# Reading a minibinder's interface with DNA polymerase subunit beta

A phenylalanine, set among charged residues on a helix, marks this site on the target, DNA polymerase subunit beta from Selenomonas. A 91-residue minibinder meets it and the neighbouring loops through its second and third helices. No experiment stands behind these structures or binding outcomes; all are predictions.

Target sequence: MKKFDRRLESIRPDLNNFIGMLKDIYGTALKRVILFGSYARGDEHEGSDIYILLLLDMTEEEIRAKRSRLSEARFELDKTEPLLDIQPVTVSLSRFLHWKDIHPFYRNVVKEGVSLYEAA

Starting binder: MTDEEALQKLIKLSAEQAEVVKKLEDMIDKGDFDKEKFKKVIYDFFRIHYKIVDLIDENDSLAGYKPLVKASKDYFRELLRKFYELKEENQ

Here is the predicted structure of the unmutated complex.
Amino acid sequence: MKKFDRRLESIRPDLNNFIGMLKDIYGTALKRVILFGSYARGDEHEGSDIYILLLLDMTEEEIRAKRSRLSEARFELDKTEPLLDIQPVTVSLSRFLHWKDIHPFYRNVVKEGVSLYEAA
Amino acid sequence: MTDEEALQKLIKLSAEQAEVVKKLEDMIDKGDFDKEKFKKVIYDFFRIHYKIVDLIDENDSLAGYKPLVKASKDYFRELLRKFYELKEENQ
Repeated sequence: MKKFDRRLESIRPDLNNFIGMLKDIYGTALKRVILFGSYARGDEHEGSDIYILLLLDMTEEEIRAKRSRLSEARFELDKTEPLLDIQPVTVSLSRFLHWKDIHPFYRNVVKEGVSLYEAA
Repeated sequence: MTDEEALQKLIKLSAEQAEVVKKLEDMIDKGDFDKEKFKKVIYDFFRIHYKIVDLIDENDSLAGYKPLVKASKDYFRELLRKFYELKEENQ
């Protein structure tokens, strides 16, 4: 039994709740939520941050306009789960598609990312 | 806002957050496990934290402070872990 698999499963309810908040913020523009980093690789420890990439069918300006709503959602989670550190990284869908085969970060997300949500 | 105005706001918010961190440190040192004080410390810290995050994200001149802001949150979370450990030891 993998210790790290247990950690991901223990936080899924909080992840699913946060994704619900993201859907309220971004609506149909939220195309994917991809877990990456140590939790995706299975080598996380108790203090590890939880990194999720948000693929948004929005312009950079529109993403910036939603910044404070995202901060409010993060604040709501931190009030009740302050030891849980979810780190969303917003990326426009066009930027991701443009760089996904070249940029080392996006290549790594494509290779080892775990999809938590996909829009239909 | 100007780069100088943004920096002054960051300094002010950081000072306010440091006082909240000190409250938690004092609670740990004294063994004060008051539930309402603890909830207020968490609320105040993260409320200020996201104001700082938003300020930095809105002002390119402050981007170099991102590692310090993360380090401050990481320290606060370590204090929270210590608080929970001490609370368990004293019940």

Each candidate makes substitutions in the working design, the best binder so far, and is compared with it.

## Around the target's F75

Candidate 1 is Y43E/Y50F/K73I. Binder Y43 rests on target F75 and K79; binder Y50 touches target S71, R74 and F75 and hydrogen-bonds to D78; binder K73 pairs with target D85, near R74. Is this set predicted to harm or help the complex?

Prediction: Very harmful. No reliable binding geometry emerges. Losing an aromatic ring at 43 or the hydroxyl at 50 could matter, but the effects cannot be separated.

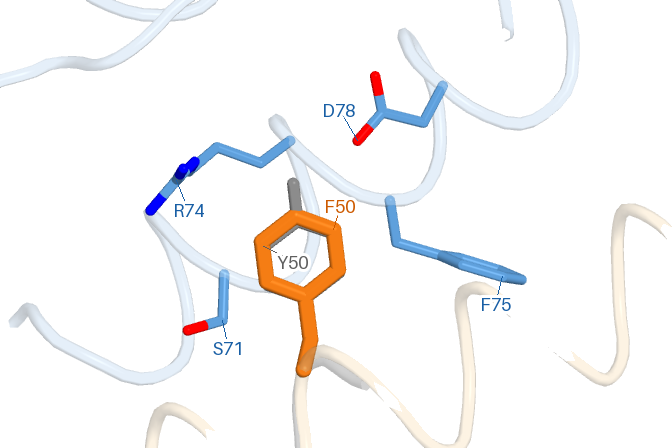
Y50F beside target S71, R74, F75 and D78, with the old side chain gray, the new one orange and target residues blue. In every panel, a dashed line is a polar contact in that particular model; the text follows the consensus of the predictions, so the two can differ.

Candidate 2 is I42V/Y43R/R47E. Binder I42 lies against target K79 and P82, while binder Y43 and R47 share target F75. Is it expected to bind less or more avidly than the working design?

Prediction: Less avidly. Positions 43 and 47 keep their partners, but the shorter valine loses target K79. Placing arginine beside that lysine may also be unfavorable.

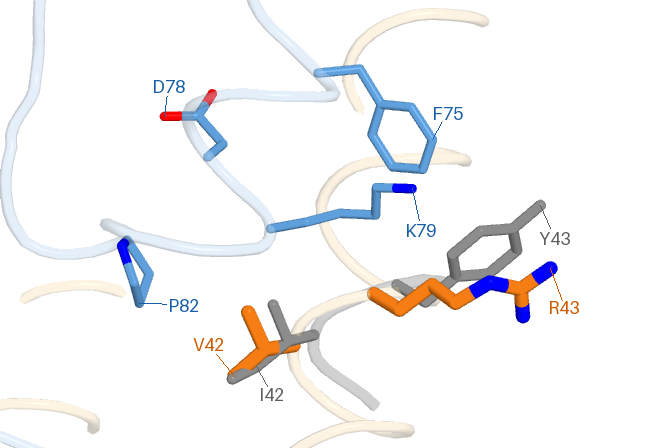
I42V/Y43R with target F75, D78, K79 and P82.

Candidate 3, E85K, reverses a helix 3 charge that has no lasting target contact. True or false: predicted binding falls below that of the working design.

Prediction: False; it binds about as well. The lysine finds no partner either, and the starting binder stays.

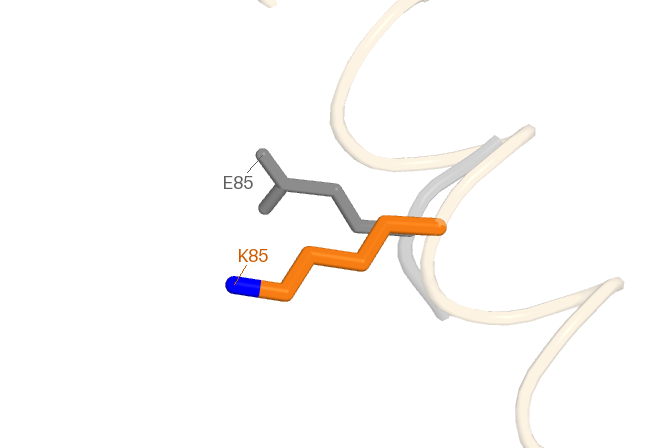
E85K, with no target residue near enough to draw.

Candidate 4, Y50I/K70T, replaces the tyrosine bonded to target D78 and the lysine paired with target D49. Does the modelled complex suffer or benefit?

Prediction: It suffers greatly, and the binder cannot be placed with confidence. Isoleucine has no ring or hydroxyl and threonine no charge, so either substitution could be responsible.

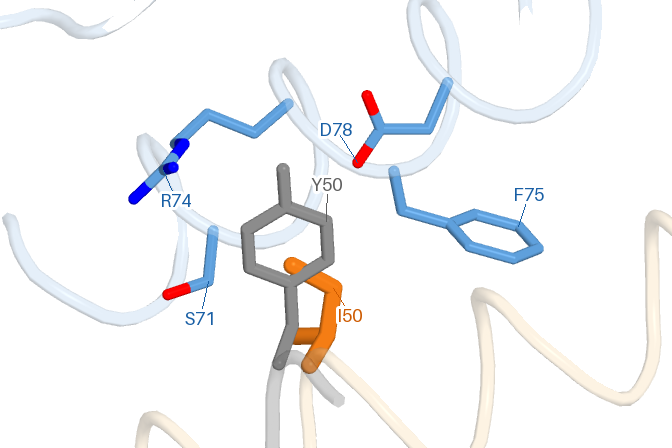
Y50I with target S71, R74, F75 and D78.

Candidate 5, Y43W, enlarges the ring lying on target F75 and K79. Is computed binding weaker or stronger?

Prediction: About equal, so tyrosine stays. Tryptophan keeps target K79 but leaves F75; its broader surface may compensate.

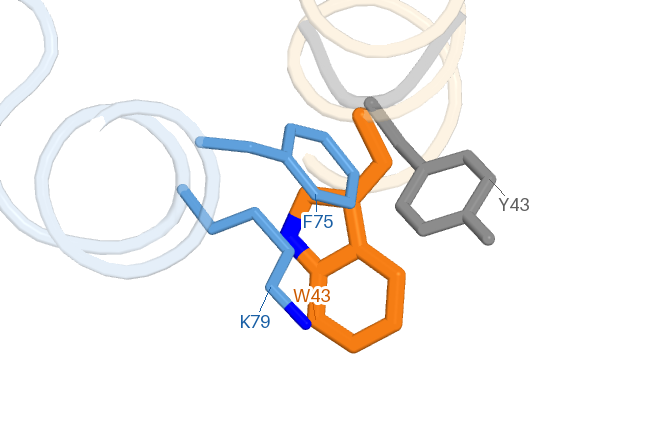
Y43W with target F75 and K79.

Candidate 6 is I42E/F46V/D57W. Binder I42 touches target K79 and P82, binder F46 sits among target F75, D78 and P82, and binder D57 makes a backbone hydrogen bond with target R67. True or false: predicted affinity drops.

Prediction: True, and steeply. No dependable arrangement is found. Adding charge to a nonpolar patch while removing its ring plausibly spoils the fit, though the bulky tryptophan could contribute.

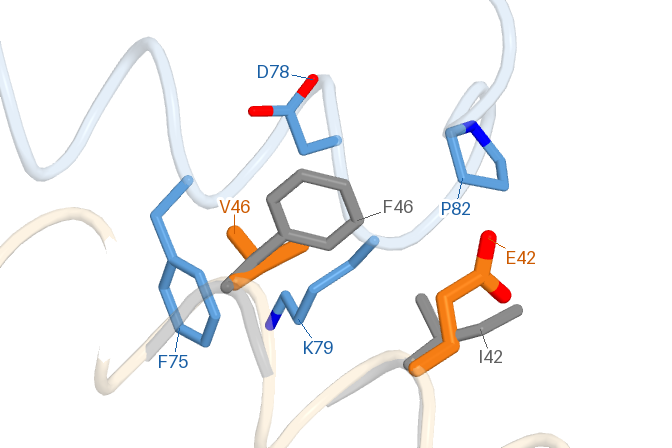
F46V/I42E laid onto the earlier design's pose, with target F75, D78, K79 and P82.

Candidate 7, Y43D/R47E/Y50K, changes side chains that all lean on target F75. Is the predicted effect harmful or helpful?

Prediction: Harmful. Salt bridges form from binder E47 to target K79 and from binder K73 to target D78. However, binder D43 leaves target F75, which becomes the only partner of binder K50, and the backbone bond with target R67 disappears. New charge pairs apparently cannot make up for the tyrosines.

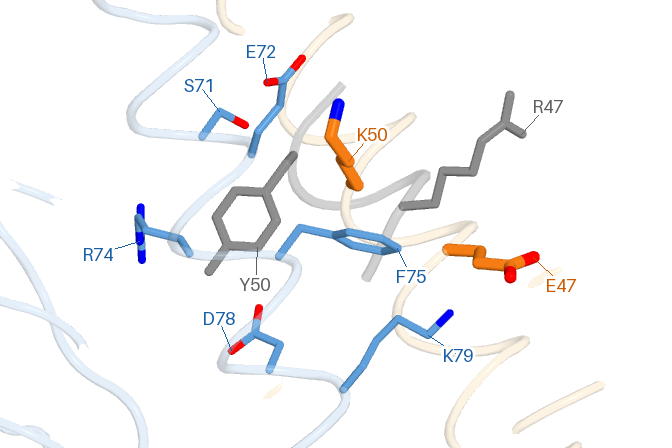
Y50K/R47E with target S71, E72, R74, F75, D78 and K79.

## Between the target's helix and its D85 loop

Candidate 8 is D60P/K73S. Binder D60 has no regular partner on the target; binder K73 bridges to target D85 but lies near the positive target R74. Should we expect less or more avid binding?

Prediction: More avid, and this becomes the working design. Neither new residue holds a target contact. Binder R81 now reaches target E46, while binder E85 comes near that same acid. Serine may relieve repulsion, or proline may stiffen the start of helix 3; neither is tested alone.

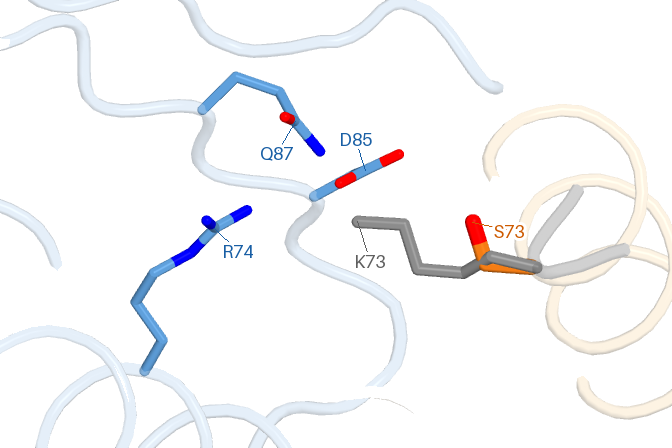
K73S with target R74, D85 and Q87.

Candidate 9 is I42T/F46Y/R81K. Binder I42 and F46 both touch target P82, the ring also meeting F75 and D78, while binder R81 rests on target E46 and L83. True or false: the modelled binder no longer holds on as well.

Prediction: True, by a wide margin, and its placement is uncertain. The added hydroxyls at 42 and 46 may be costly to bury.

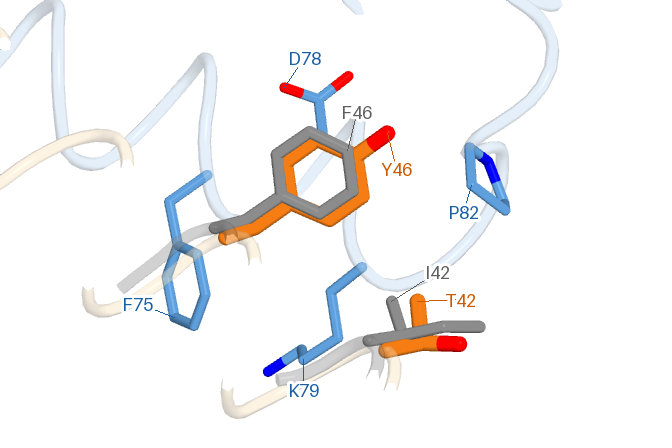
F46Y/I42T with target F75, D78, K79 and P82.

Candidate 10 is Y50S/R77K/R81D. Binder Y50 bonds to target D78; binder R77 bridges target D78 and D85 and bonds to the backbone of P82; binder R81 touches target E46 and L83. Is this computed to harm or help?

Prediction: It harms severely, leaving no trustworthy pose. Serine probably leaves a gap, lysine may not reproduce arginine's spread of hydrogen bonds, and aspartate could repel target E46.

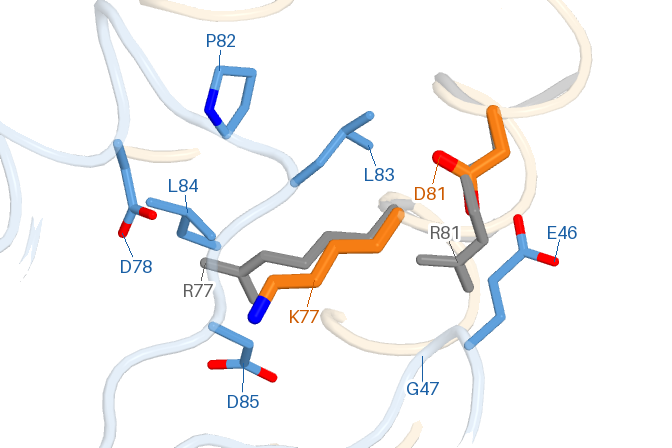
R77K/R81D laid onto the earlier design's pose, with target E46, G47, D78, P82, L83, L84 and D85.

Candidate 11, F46Y/Y50K/R81K, alters rings that meet target F75 and D78, plus the arginine on target E46 and L83. Is predicted binding less or more avid?

Prediction: Far less avid, with no well-defined complex. Candidate 7 retains a pose with Y50K, so that substitution alone may not explain the result.

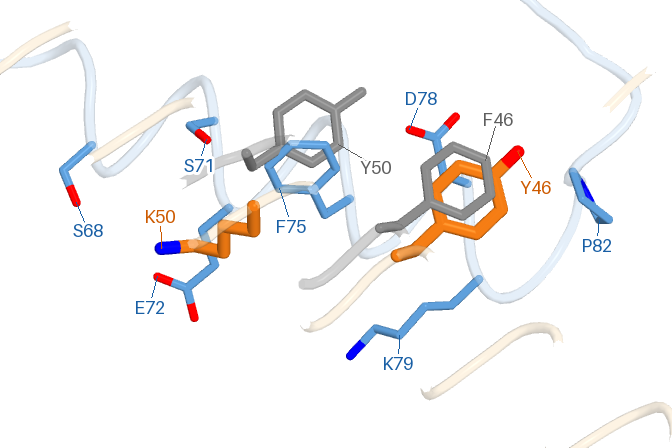
Y50K/F46Y with target S68, S71, E72, F75, D78, K79 and P82.

Candidate 12 is Y43V/F46W/D57E. Binder Y43 covers target F75 and K79, binder F46 spans target F75, D78 and P82, and binder D57 meets target R67. True or false: expected binding weakens.

Prediction: True, greatly. Glutamate keeps target R67, but valine loses target F75 and tryptophan loses target P82. The first may be too short, the second the wrong shape.

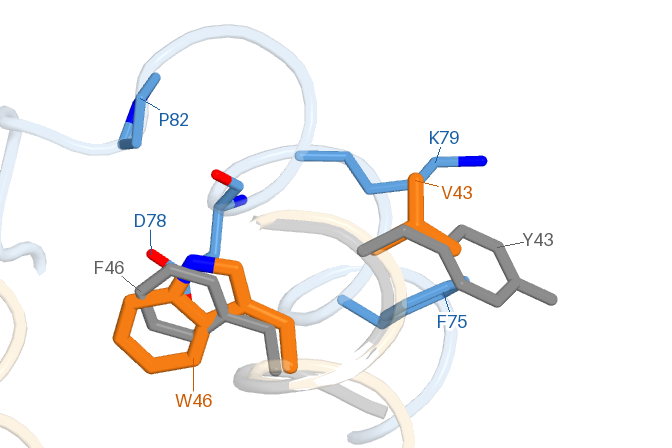
F46W/Y43V with target F75, D78, K79 and P82.

## The binder's helices and their contact face

Candidate 13, F38L, changes a helix 2 residue with no sustained target contact. Is it harmful or helpful to the modelled complex?

Prediction: Helpful, and it joins the working design. Leucine also stays off the target, but binder I42 regains target K79. A smaller side chain may let helix 2 settle differently, an indirect effect that the contacts only suggest.

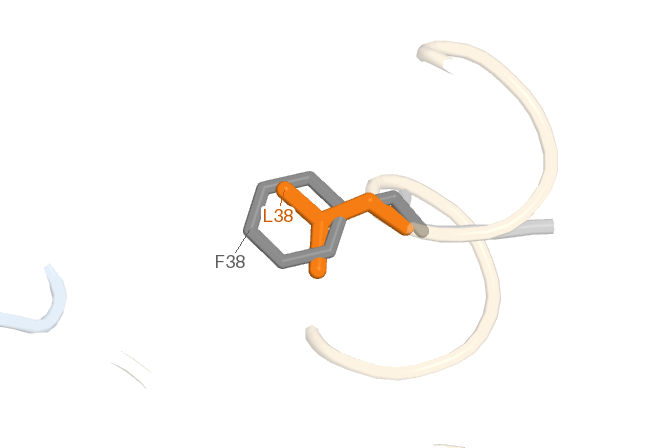
F38L, with no target residue within drawing range.

Candidate 14 is I42V/V53D/L80W. Binder I42 touches target K79 and P82, binder V53 grazes target S71, and binder L80 rests on target P82. Is it predicted to bind less or more tightly?

Prediction: Much less tightly. Tryptophan reaches target P82 and L83, and binder D57 gains a salt bridge to target R67, yet binder V42 loses target P82 and binder Y84 loses target L83. The large ring may crowd its neighbours, while the new aspartate, just brushing target R74, may be poorly accommodated.

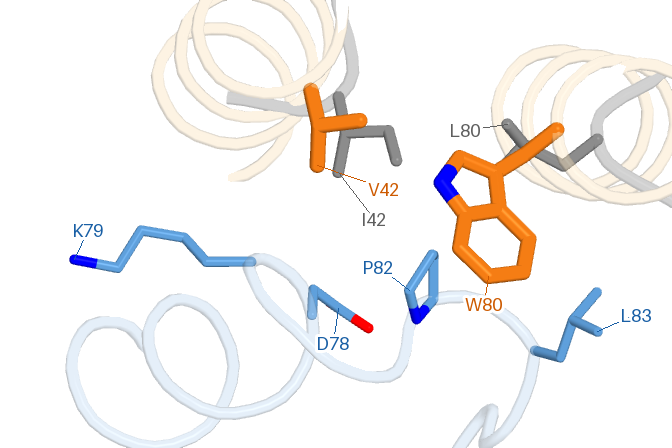
I42V/L80W with target D78, K79, P82 and L83.

Candidate 15 is R47V/D54P/K70S. Binder R47 lies on target F75, binder D54 hydrogen-bonds to target S71, and binder K70 pairs with target D49 and D85. True or false: computed affinity falls.

Prediction: True, sharply, and no convincing pose remains. Proline may distort helix 2, and serine cannot supply the lysine's salt bridges.

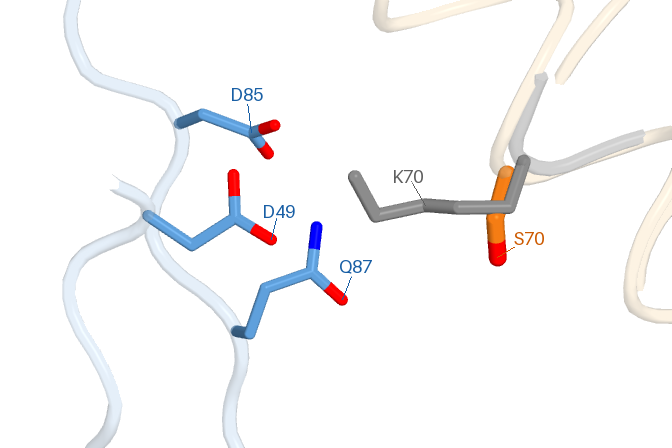
K70S laid onto the earlier design's pose, with target D49, D85 and Q87.

## The target's acidic loops and the binder's periphery

Candidate 16 is V21I/D29K/E85K. Binder V21 and D29, in helix 1, lack stable target contacts; binder E85 now sits near target E46. Does the set hurt or help predicted binding?

Prediction: It helps, and all three substitutions are carried forward. None of the new residues steadily touches the target, but the like-charge pairing is gone. That could explain why E85K is neutral in candidate 3, before the pairing arises, although the helix 1 substitutions may also contribute.

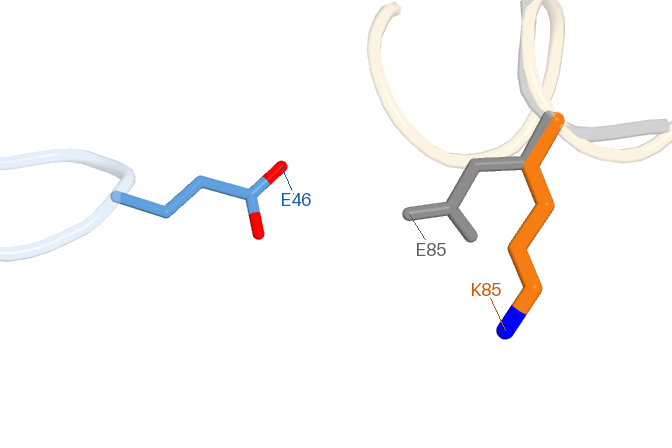
E85K with target E46.

Candidate 17, K35S/I52K, changes helix 2 residues without persistent target partners. Is modelled binding less or more avid?

Prediction: About equally avid, so the working design stands. Both positions remain off the interface, and a new contact between binder K70 and target Q87 brings no evident gain.

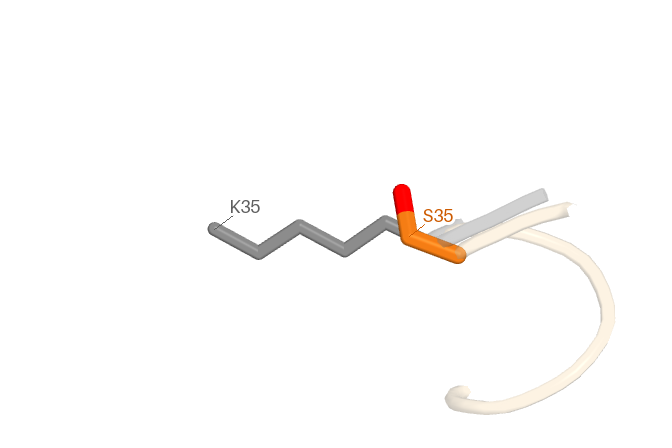
K35S, with no target residue close enough to show.

Candidate 18 is D57T/R77G. Binder D57 has a backbone hydrogen bond with target R67, and binder R77 links target D78, P82 and D85. True or false: this variant is expected to bind less well than the working design.

Prediction: True, far less well, with no reliable placement. Glycine removes the arginine's network and may loosen helix 3, though D57T cannot be excluded.

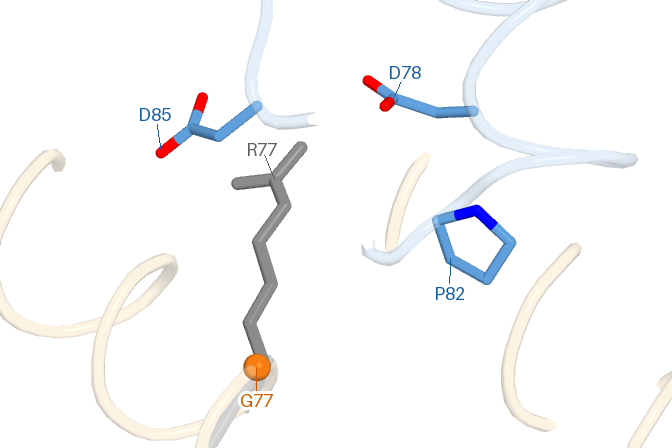
R77G laid onto the earlier design's pose, with target D78, P82 and D85.

Candidate 19 is I52K alone, replacing an isoleucine with no consistent target contact. Is it predicted to be harmful or helpful?

Prediction: Neither; it is roughly neutral and is not kept. The lysine gains no partner, and the position seems to tolerate charge.

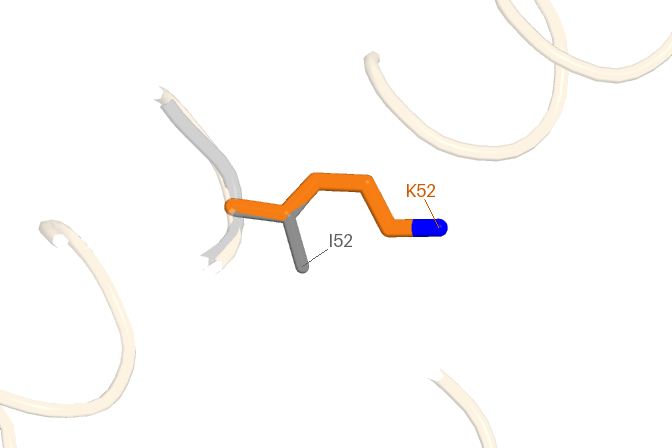
I52K, with no target residue near enough to appear.

## The whole interface

The best design carries V21I/D29K/F38L/D60P/K73S/E85K. It has a confidently modelled interface and is predicted to bind far better than the start.

Final binder: MTDEEALQKLIKLSAEQAEVIKKLEDMIKKGDFDKEKLKKVIYDFFRIHYKIVDLIDENPSLAGYKPLVKASSDYFRELLRKFYKLKEENQ

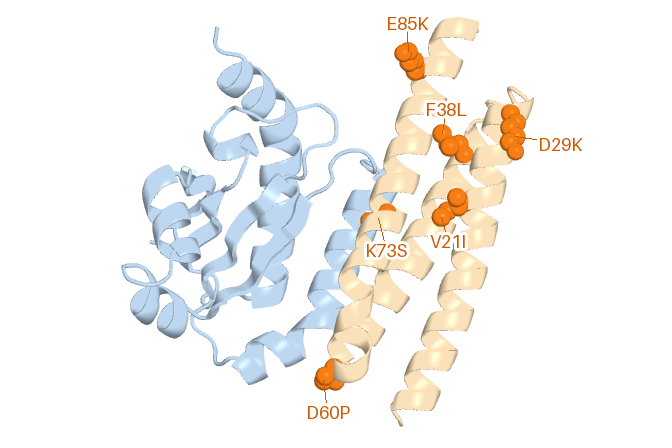
The final complex, with the target pale blue, the binder pale orange and side chains that differ from the start as orange spheres.

The predictions favor aromatic rings around target F75: phenylalanine at binder position 46, tyrosine at 50, where it hydrogen-bonds to target R74 and D78, and tyrosine at 43, although tryptophan is tolerated there. Binder I42 and R47 complete this patch, while binder D54 and D57 engage target S71 and R67.

On helix 3, they favor positive K70 and R77 facing the target's acidic D49, D78 and D85, with binder L80, R81 and Y84 gathered around target L83. Most of these preferences are inferred from grouped substitutions.

The predicted gains leave all those side chains intact. They accompany leucine at binder position 38 and the removal of like charges near target R74 and E46. The models argue against trading the central rings for small or charged residues, adding polarity or bulk around target P82, stripping the basic anchors, and putting proline or glycine in the middle of the contact face.